# Substitutions in a minibinder against a hydrogenase maturation protease

Target, a hydrogenase maturation protease from a Pseudomonadota bacterium: MSKTIIIGLGNPVLSDDALGIKAATILRQRLLSDQRIEVIEAYTGGLNLMELMEGYDRAIVVDAVTTGCHQPGTLVELSLNDLLASRNTTSSHDASLVVALETGRMLGLKLPTAISFFGIETLETGDFGEELSAPVRHALPLLVAEIMTILNREVTA

Starting binder: MEFNFDGLSEEEEKIIRRLLSKRIKKLRESGGDGESSIEKVEELIEPLIDFLAEMNYEEYLRRRRR

Backbone model:
């Protein structure tokens, strides 16, 4: 039985940068009875985030994205290969993870072979606040539903 | 074996040193050409450490533009 970690990444006091944290709260509650899935919150990316993934077969990172390619509130799904192909980060927390994963693998860590990134397009404003902007807040339930759908697909595969 | 940790946080450096120490120990215990494998690992991680430091600096610059 494969083991999945879901990591809500963000900063809970920076408005839309709290998206991943709020998504993790919802997902944890919905997934309480599923022992194959661990849901955690994280506040830094890179090497710290990489170490949280050790020992899991799959990782799903949920974070705000600032690609600039979509209206705020747009759902975005990226793979590790998508991040490698982009020279600009989709989020400040995600860019260093790619390099951190390569480092961890080189150093012999057992890291997931399936890593996905899910998010909602936001503006990079840096505003303080615990409230999500309206477009992001309205998209959050849809993001959660998409992640739940993907988790059910992996079970049937 | 001397890596440039400038630009990494103390926690990041601690993680890398701990993981590298564990990898080196395991390679020595596994038999075969452990010292050659250690040298290869060290050569391969050096540019990755440099990339991590560069990404930290880019992130610092991005936050200042705010």
């Amino acid at each position: 039985m494969s083991k999945t970690i879901i990591i809500g990444l963000g900063n809970p006091v920076l408005s839309d940068d709290a998206l991943g944290i709020k998504a993790a709260t919802i997902l944890r509650q919905r997934l309480l009875s599923d022992q194959r899935i661990e849901v955690i919150e994280a506040y830094t990316g890179g090497l710290n985030l990489m170490e949280l993934m050790e020992g899991y077969d799959r990782a799903i990172v949920v974070d705000a994205v600032t690609t600039g390619c979509h209206q705020p509130g747009t759902l975005v799904e990226l793979s590790l290969n998508d991040l490698l192909a982009s020279r600009n980060t989709t989020s400040s927390h995600d860019a260093s993870l790619v390099v951190a994963l390569e480092t961890g693998r080189m150093l012999g860590l057992k890291l997931p072979t399936a890593i996905s990134f899910f998010g909602i397009e936001t503006l990079e404003t840096g505003d303080f606040g615990e409230e999500l902007s309206a477009p992001v807040r309205h998209a959050l339930p849809l993001l959660v539903a998409e992640i739940m759908t993907i988790l059910n697909r992996e079970v049937t595969a | 074996m001397e890596f440039n940790f400038d630009g990494l946080s103390e926690e990041e450096e601690k993680i890398i040193r701990r993981l590298l120490s564990k990898r080196i120990k395991k390679l020595r215990e596994s038999g075969g050409d452990g010292e050659s494998s250690i040298e290869k690992v060290e050569e391969l991680i050096e540019p990755l450490i440099d990339f991590l430091a560069e990404m930290n600096y880019e992130e610092y610059l991005r936050r200042r533009r705010r």

All structures and binding effects described here were computed, and none was measured.

## Trial 1: R18I/L19M

The starting binder was the first template, the design to beat. In its first helix, R18 formed a salt bridge with target E51, and L19 lay against target L107 and L109. With R18I/L19M, predicted binding was weaker than the template's. The binder docked differently, with I18 on target L47 and M19 among target L47, M50, A100, T103 and L107. Losing the charge pair may have hurt, but the two substitutions were confounded. Neither was kept.

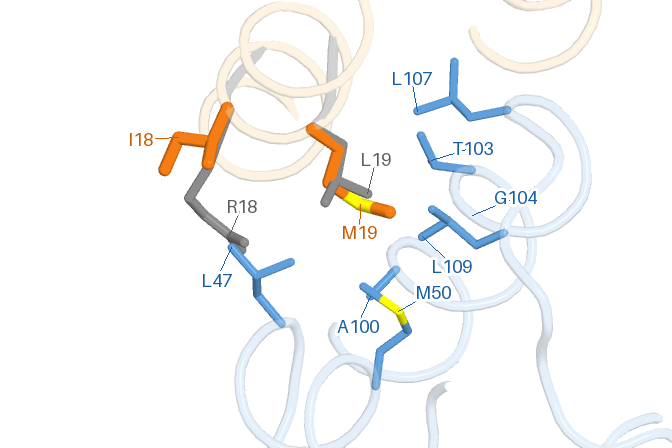
R18I/L19M near target L47, M50, A100, T103, L107 and L109, with the old binder laid onto the new pose (old side chains gray, new orange, target residues blue). Only one of the repeated predictions is pictured each time, with dashes for its possible hydrogen bonds; some don't hold up in repeat predictions, and the text doesn't count them.

## Trial 2: E12P/L44H

Binder E12, in helix 1, touched target L47, while L44, in helix 2, touched target M106. The takeaway for E12P/L44H was that predicted binding deteriorated sharply. No reliable docking emerged, and the pair was dropped. Proline can disrupt a helix and histidine is more polar than leucine, so either could have been responsible.

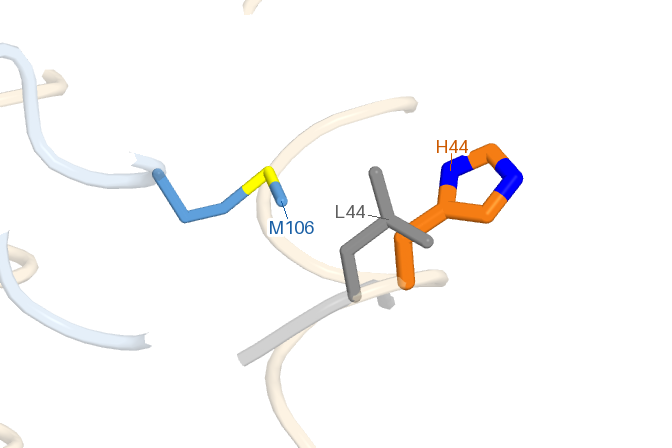
L44H beside target M106, with the variant laid onto the template's pose.

## Trial 3: E11R

Binder E11, in helix 1, only grazed target N48. With E11R, modelled binding stayed about where it was. The arginine hydrogen-bonded to N48, but binder I15 lost that residue and M55 lost target V99. The gain and losses perhaps cancelled, and E11 stayed.

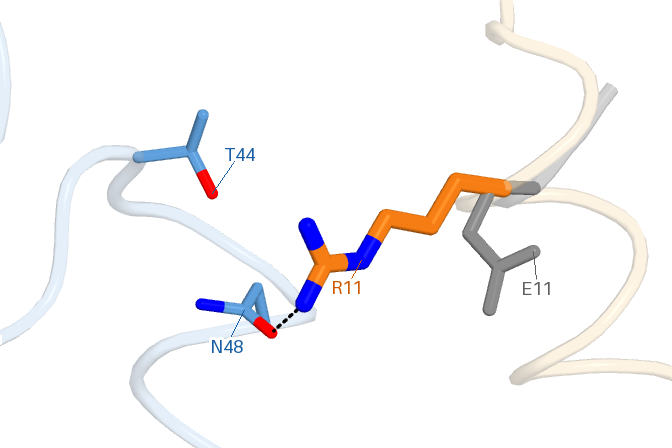
E11R with target T44 and N48.

## Trial 4: L48Y

From helix 2, binder L48 rested on target V99, E102 and T103. L48Y was flagged as probably looser than the template. The tyrosine reached target E102 and M106 but left V99 and T103, suggesting that the ring was too bulky for the leucine's place. It was discarded.

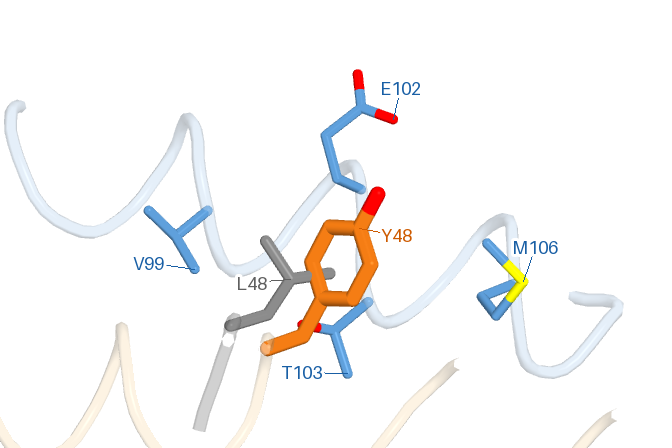
L48Y with target V99, E102, T103 and M106.

## Trial 5: S30A/L52I

Binder S30, in helix 1, had no lasting contact with the target, and L52, in helix 2, met target L47 and V99. S30A/L52I was predicted to bind about as strongly as the template. A30 stayed clear and I52 kept both partners, so this pose seemed to accept either leucine or its isomer. The template was unchanged.

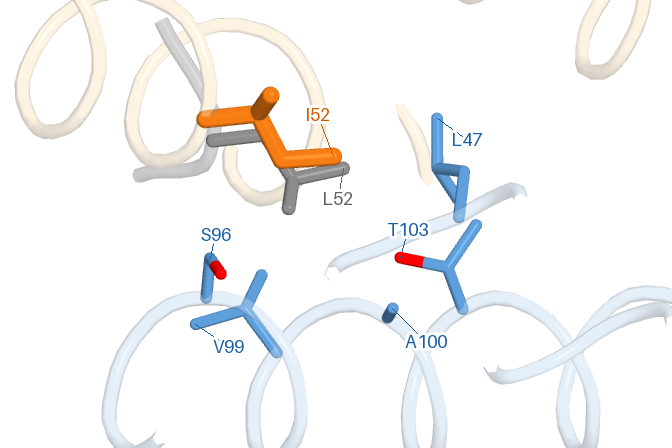
L52I with target L47, S96, V99, A100 and T103.

## Trial 6: R23Y

Binder R23, in helix 1, lay along target L107 and G108. For R23Y, computed binding held roughly steady. The tyrosine kept L107 in a shifted pose, where binder K22 gained a salt bridge to target E54 but L20 and I45 each lost a contact. Positive charge at position 23 therefore seemed dispensable, though tyrosine was not adopted.

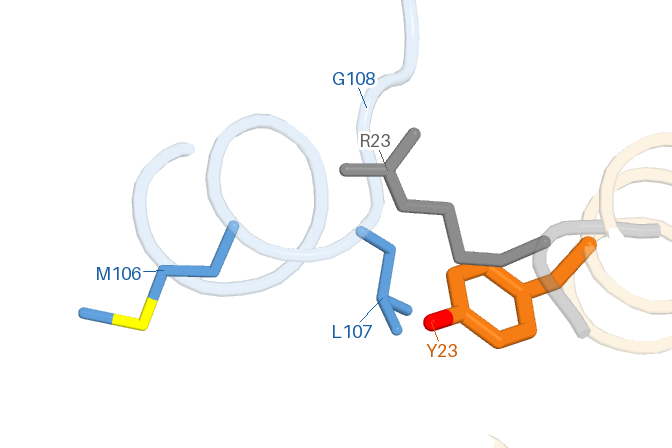
R23Y with target M106, L107 and G108.

## Trial 7: L48T

L48T put a small, polar residue in place of the binder leucine that touched target V99, E102 and T103. Predicted binding stayed essentially put. The binder shifted, bringing T48 against target T103, M106 and L107 and pairing K22 with target E54. That adjustment may have compensated for the smaller side chain. L48 was retained.

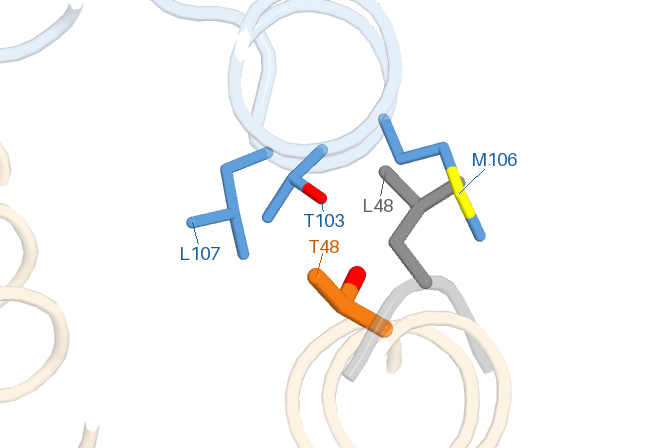
L48T with target T103, M106 and L107, the old binder laid onto the new pose.

## Trial 8: I15M/I16W

In helix 1, binder I15 contacted target L47, N48 and E51, and I16 also met L47. I15M/I16W came out as probably far looser than the template. The variant could not be placed with confidence and was dropped. Tryptophan may have crowded the fit around L47, although neither substitution was tested alone.

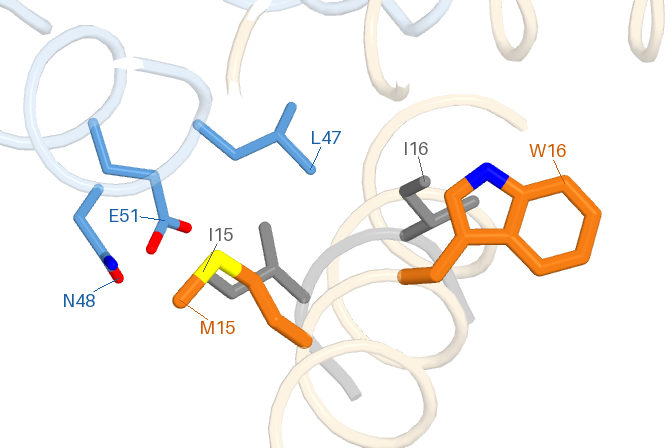
I15M/I16W with target L47, N48 and E51, the variant laid onto the template's pose.

## Trial 9: R18L

R18L changed only the binder arginine that paired with target E51. This binder was predicted to bind more weakly than the template. It took a different pose, with L18 just brushing target L47. Both hydrophobic replacements at position 18 had thus accompanied new docking and weaker predicted binding, suggesting that the salt bridge helped orient the binder. R18 stayed.

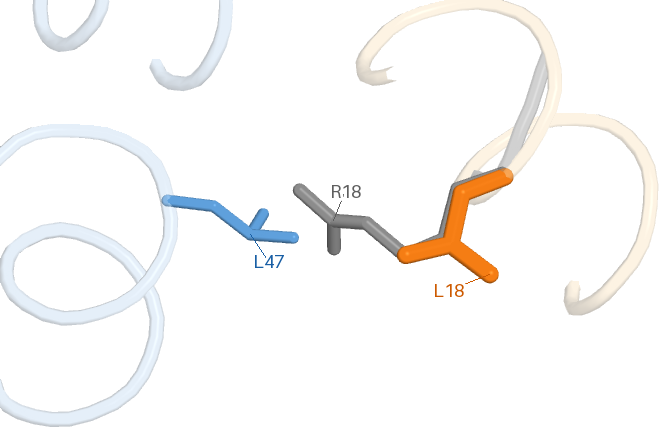
R18L beside target L47, the old binder laid onto the new pose.

## Trial 10: R23Q

R23Q shortened and neutralized the binder side chain lying along target L107 and G108. Modelled binding deteriorated. The glutamine hydrogen-bonded to the L107 backbone, and the pose shifted much as with R23Y. Since uncharged tyrosine had been tolerated, the likelier problem was too little side-chain surface to cover L107. R23 was kept.

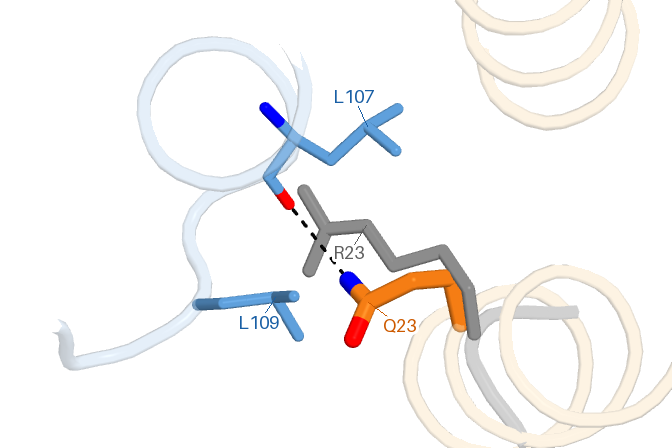
R23Q with target L107 and L109, the old binder laid onto the new pose.

## Trial 11: I45W

Binder I45, in helix 2, sat against target M106 and L107. With I45W, predicted binding fell steeply. No trustworthy complex was obtained, plausibly because the large indole ring had no room there. The substitution was rejected.

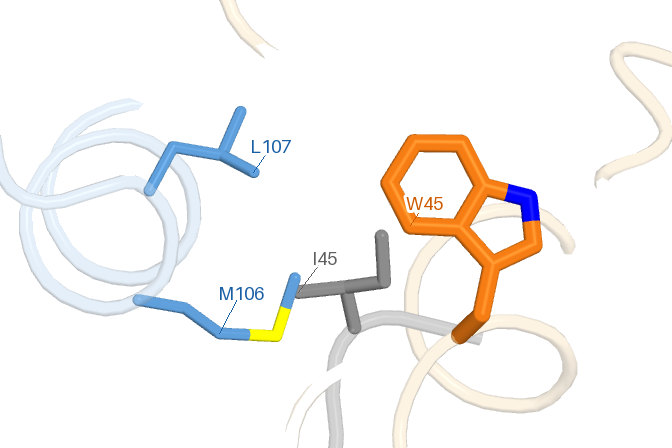
I45W with target M106 and L107.

## Trial 12: E42Y/M55E

Binder E42, in helix 2, made no consistent target contact, while M55, in the following loop, touched target A95, S96 and V99. E42Y/M55E was flagged as probably tighter and became the new template.

Y42 stayed off the target and E55 only skimmed target S96. The pose shifted, however, adding a salt bridge from binder K22 to target E54 and hydrogen bonds from E11 to target T44 and from R23 to the target L107 backbone, while a few packing contacts disappeared. The benefit may have come from this resettling, but neither substitution could be credited separately.

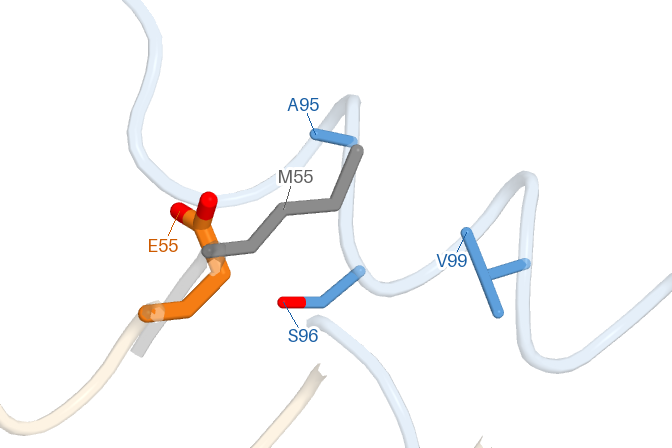
M55E with target A95, S96 and V99.

## Trial 13: E39Q

Binder E39, in helix 2, had no persistent partner on the target. For E39Q, predicted binding improved, and the substitution joined E42Y/M55E in the template.

Q39 had no partner either, yet helix 3 engaged: binder Y57 and Y60 met target V99, and Y60 hydrogen-bonded to target E102. Binder V41 left target L107. Removing a negative charge may have eased the approach to this acidic target, but the contacts did not reveal how the effect reached helix 3.

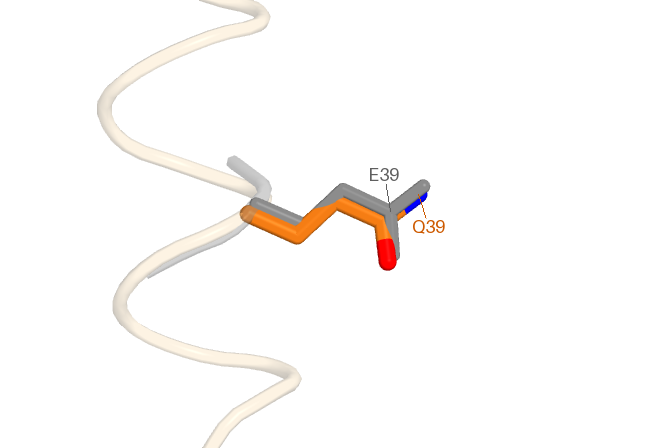
E39Q, with no target residue close enough to draw.

## Trial 14: K14R/L52I

In this template, binder K14 in helix 1 had no regular target contact, and L52 only grazed target L47 and S96. With K14R/L52I, computed binding dropped substantially. R14 formed a salt bridge with target E51 and I52 pressed on L47, but the pose shifted and binder Y57 and Y60 lost their contacts. The new charge pair apparently could not make up for that loss. Both substitutions were dropped.

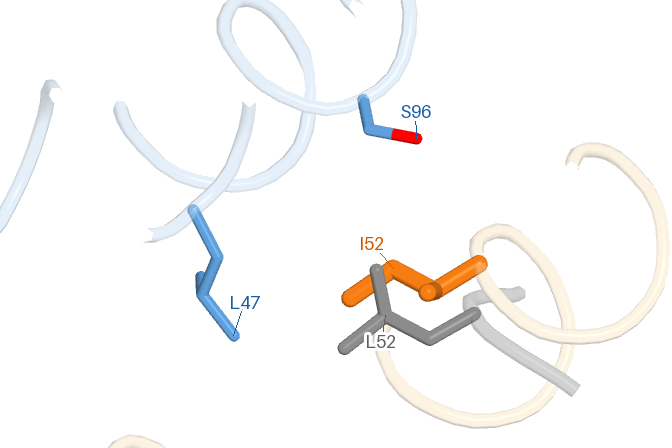
L52I with target L47 and S96.

## Trial 15: K22R/L52I

Binder K22, in helix 1, paired with target E54, and L52 lightly touched target L47 and S96. K22R/L52I was marked as probably much looser than the template, and was not kept. R22 preserved the salt bridge and I52 met L47, but both helix 3 tyrosines again lost their contacts. Suspicion fell on the shared L52I.

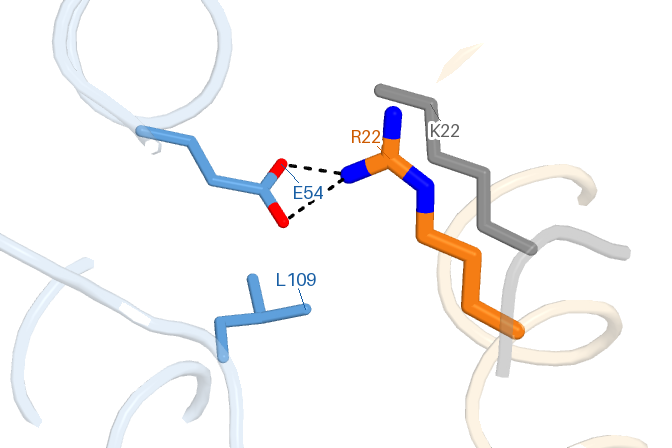
K22R with target E54 and L109.

## Trial 16: G32L/L48A

Binder G32 lay in a loop without lasting target contact, while L48 now covered target V99, A100 and T103. The G32L/L48A binder was predicted to bind far more weakly than the template. L32 found no partner, and A48 touched only target L107 in a shifted pose. Alanine may have left a gap, or leucine may have strained the loop. Threonine's earlier tolerance at position 48 cautioned against blaming size alone. Neither was kept.

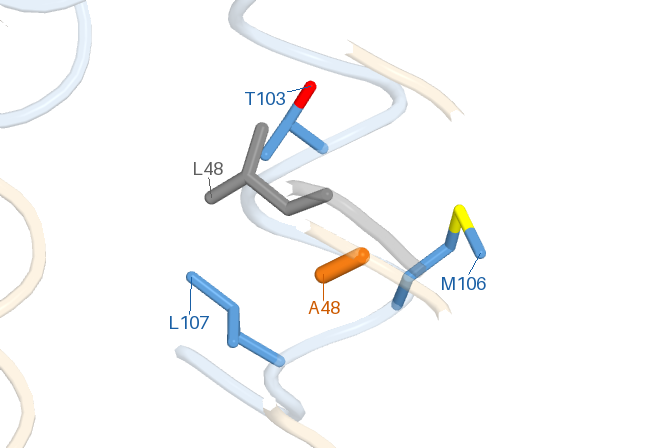
L48A with target T103, M106 and L107, the old binder laid onto the new pose.

## Trial 17: L52I

L52I alone replaced the binder leucine that skimmed target L47 and S96. Predicted binding deteriorated, and L52 stayed. I52 settled against L47, and binder Y57 and Y60 disengaged. Isoleucine's branch near the backbone may have disturbed the placement of helix 3, which would matter less in trial 5, before those tyrosines had engaged. The larger losses in trials 14 and 15 suggested that K14R and K22R had each added a cost.

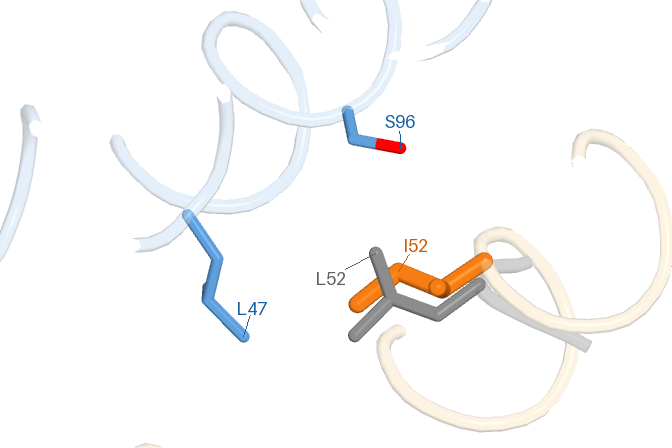
L52I alone, with target L47 and S96.

## Trial 18: E11D/Y60E

Binder E11 hydrogen-bonded to target T44, and Y60 lay on target V99 while hydrogen-bonding to target E102. With E11D/Y60E, modelled binding went down. Neither new residue held a contact. Binder Y57 also left V99, and R64 lost target T103 and M106. Aspartate may have been too short, and glutamate may have been repelled by E102, but their effects were not separated. The pair was discarded.

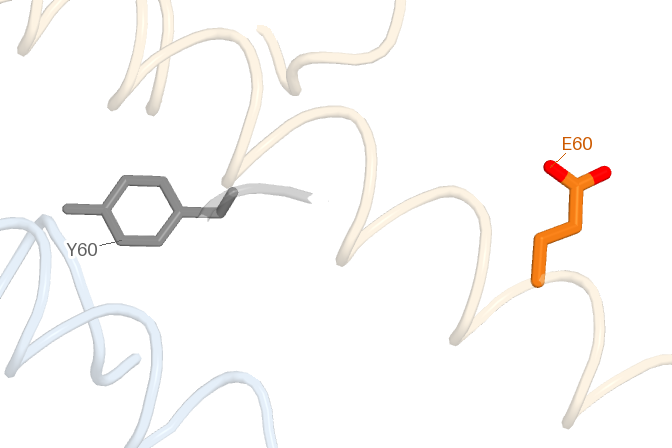
Y60E, the old binder laid onto the new pose, with no target residue close enough to draw.

## Trial 19: S30E

S30E added a negative charge at a binder position in helix 1 with no stable target contact. It was flagged as probably looser than the template and was not adopted. E30 remained away from the target, yet binder Y57 and Y60 lost their contacts. Nothing local explained this, though a long-range charge effect would be consistent with E39Q.

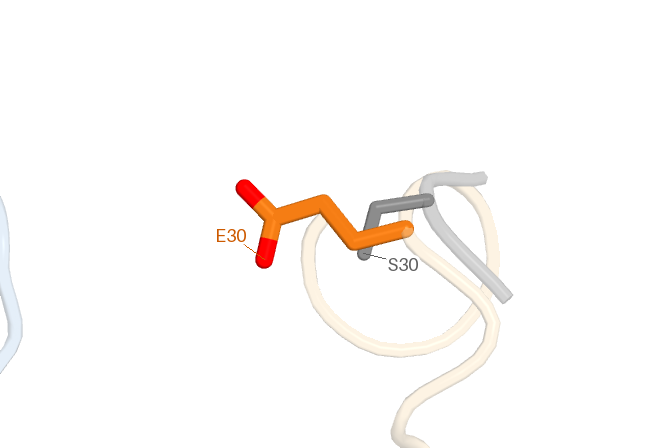
S30E, with no target residue close enough to draw.

## What this target wants from a binder

The best design came from trial 13 and carried E39Q/E42Y/M55E. Its interface was modelled with confidence, and it was predicted to bind far better than the starting binder.

Final binder: MEFNFDGLSEEEEKIIRRLLSKRIKKLRESGGDGESSIQKVYELIEPLIDFLAEENYEEYLRRRRR

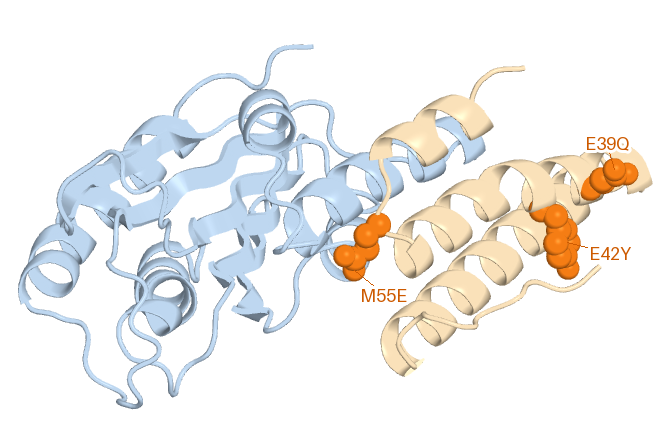
The final complex, with the target pale blue, the binder pale orange and the side chains that differ from the start as orange spheres.

The predictions favored moderately sized aliphatic side chains at the center of the interface: binder I15 and I16 on target L47, L19, L44 and I45 around target L107, and L48 over target V99, A100 and T103. Position 23 suited a large side chain, arginine or tyrosine, covering L107.

Around that center, they favored binder R18 opposite target E51, and the best design also paired K22 with target E54 and E11 with target T44. Its aromatic residues F51, Y57 and Y60 gathered on target V99, with Y60 hydrogen-bonding to target E102 and R64 to target T103. The helix 3 tyrosine contacts seemed valuable but fragile, and held with leucine rather than isoleucine at position 52.

The predictions argued against large rings at binder positions 45 and 48, a hydrophobic residue at 18, and glutamine at 23. Proline at 12 and tryptophan at 16 were suspect, though tested only in pairs. Away from the interface, glutamine was preferred to glutamate at 39 and serine to glutamate at 30. Added negative charge therefore called for caution, although the favorable pair containing M55E showed that this was no general rule.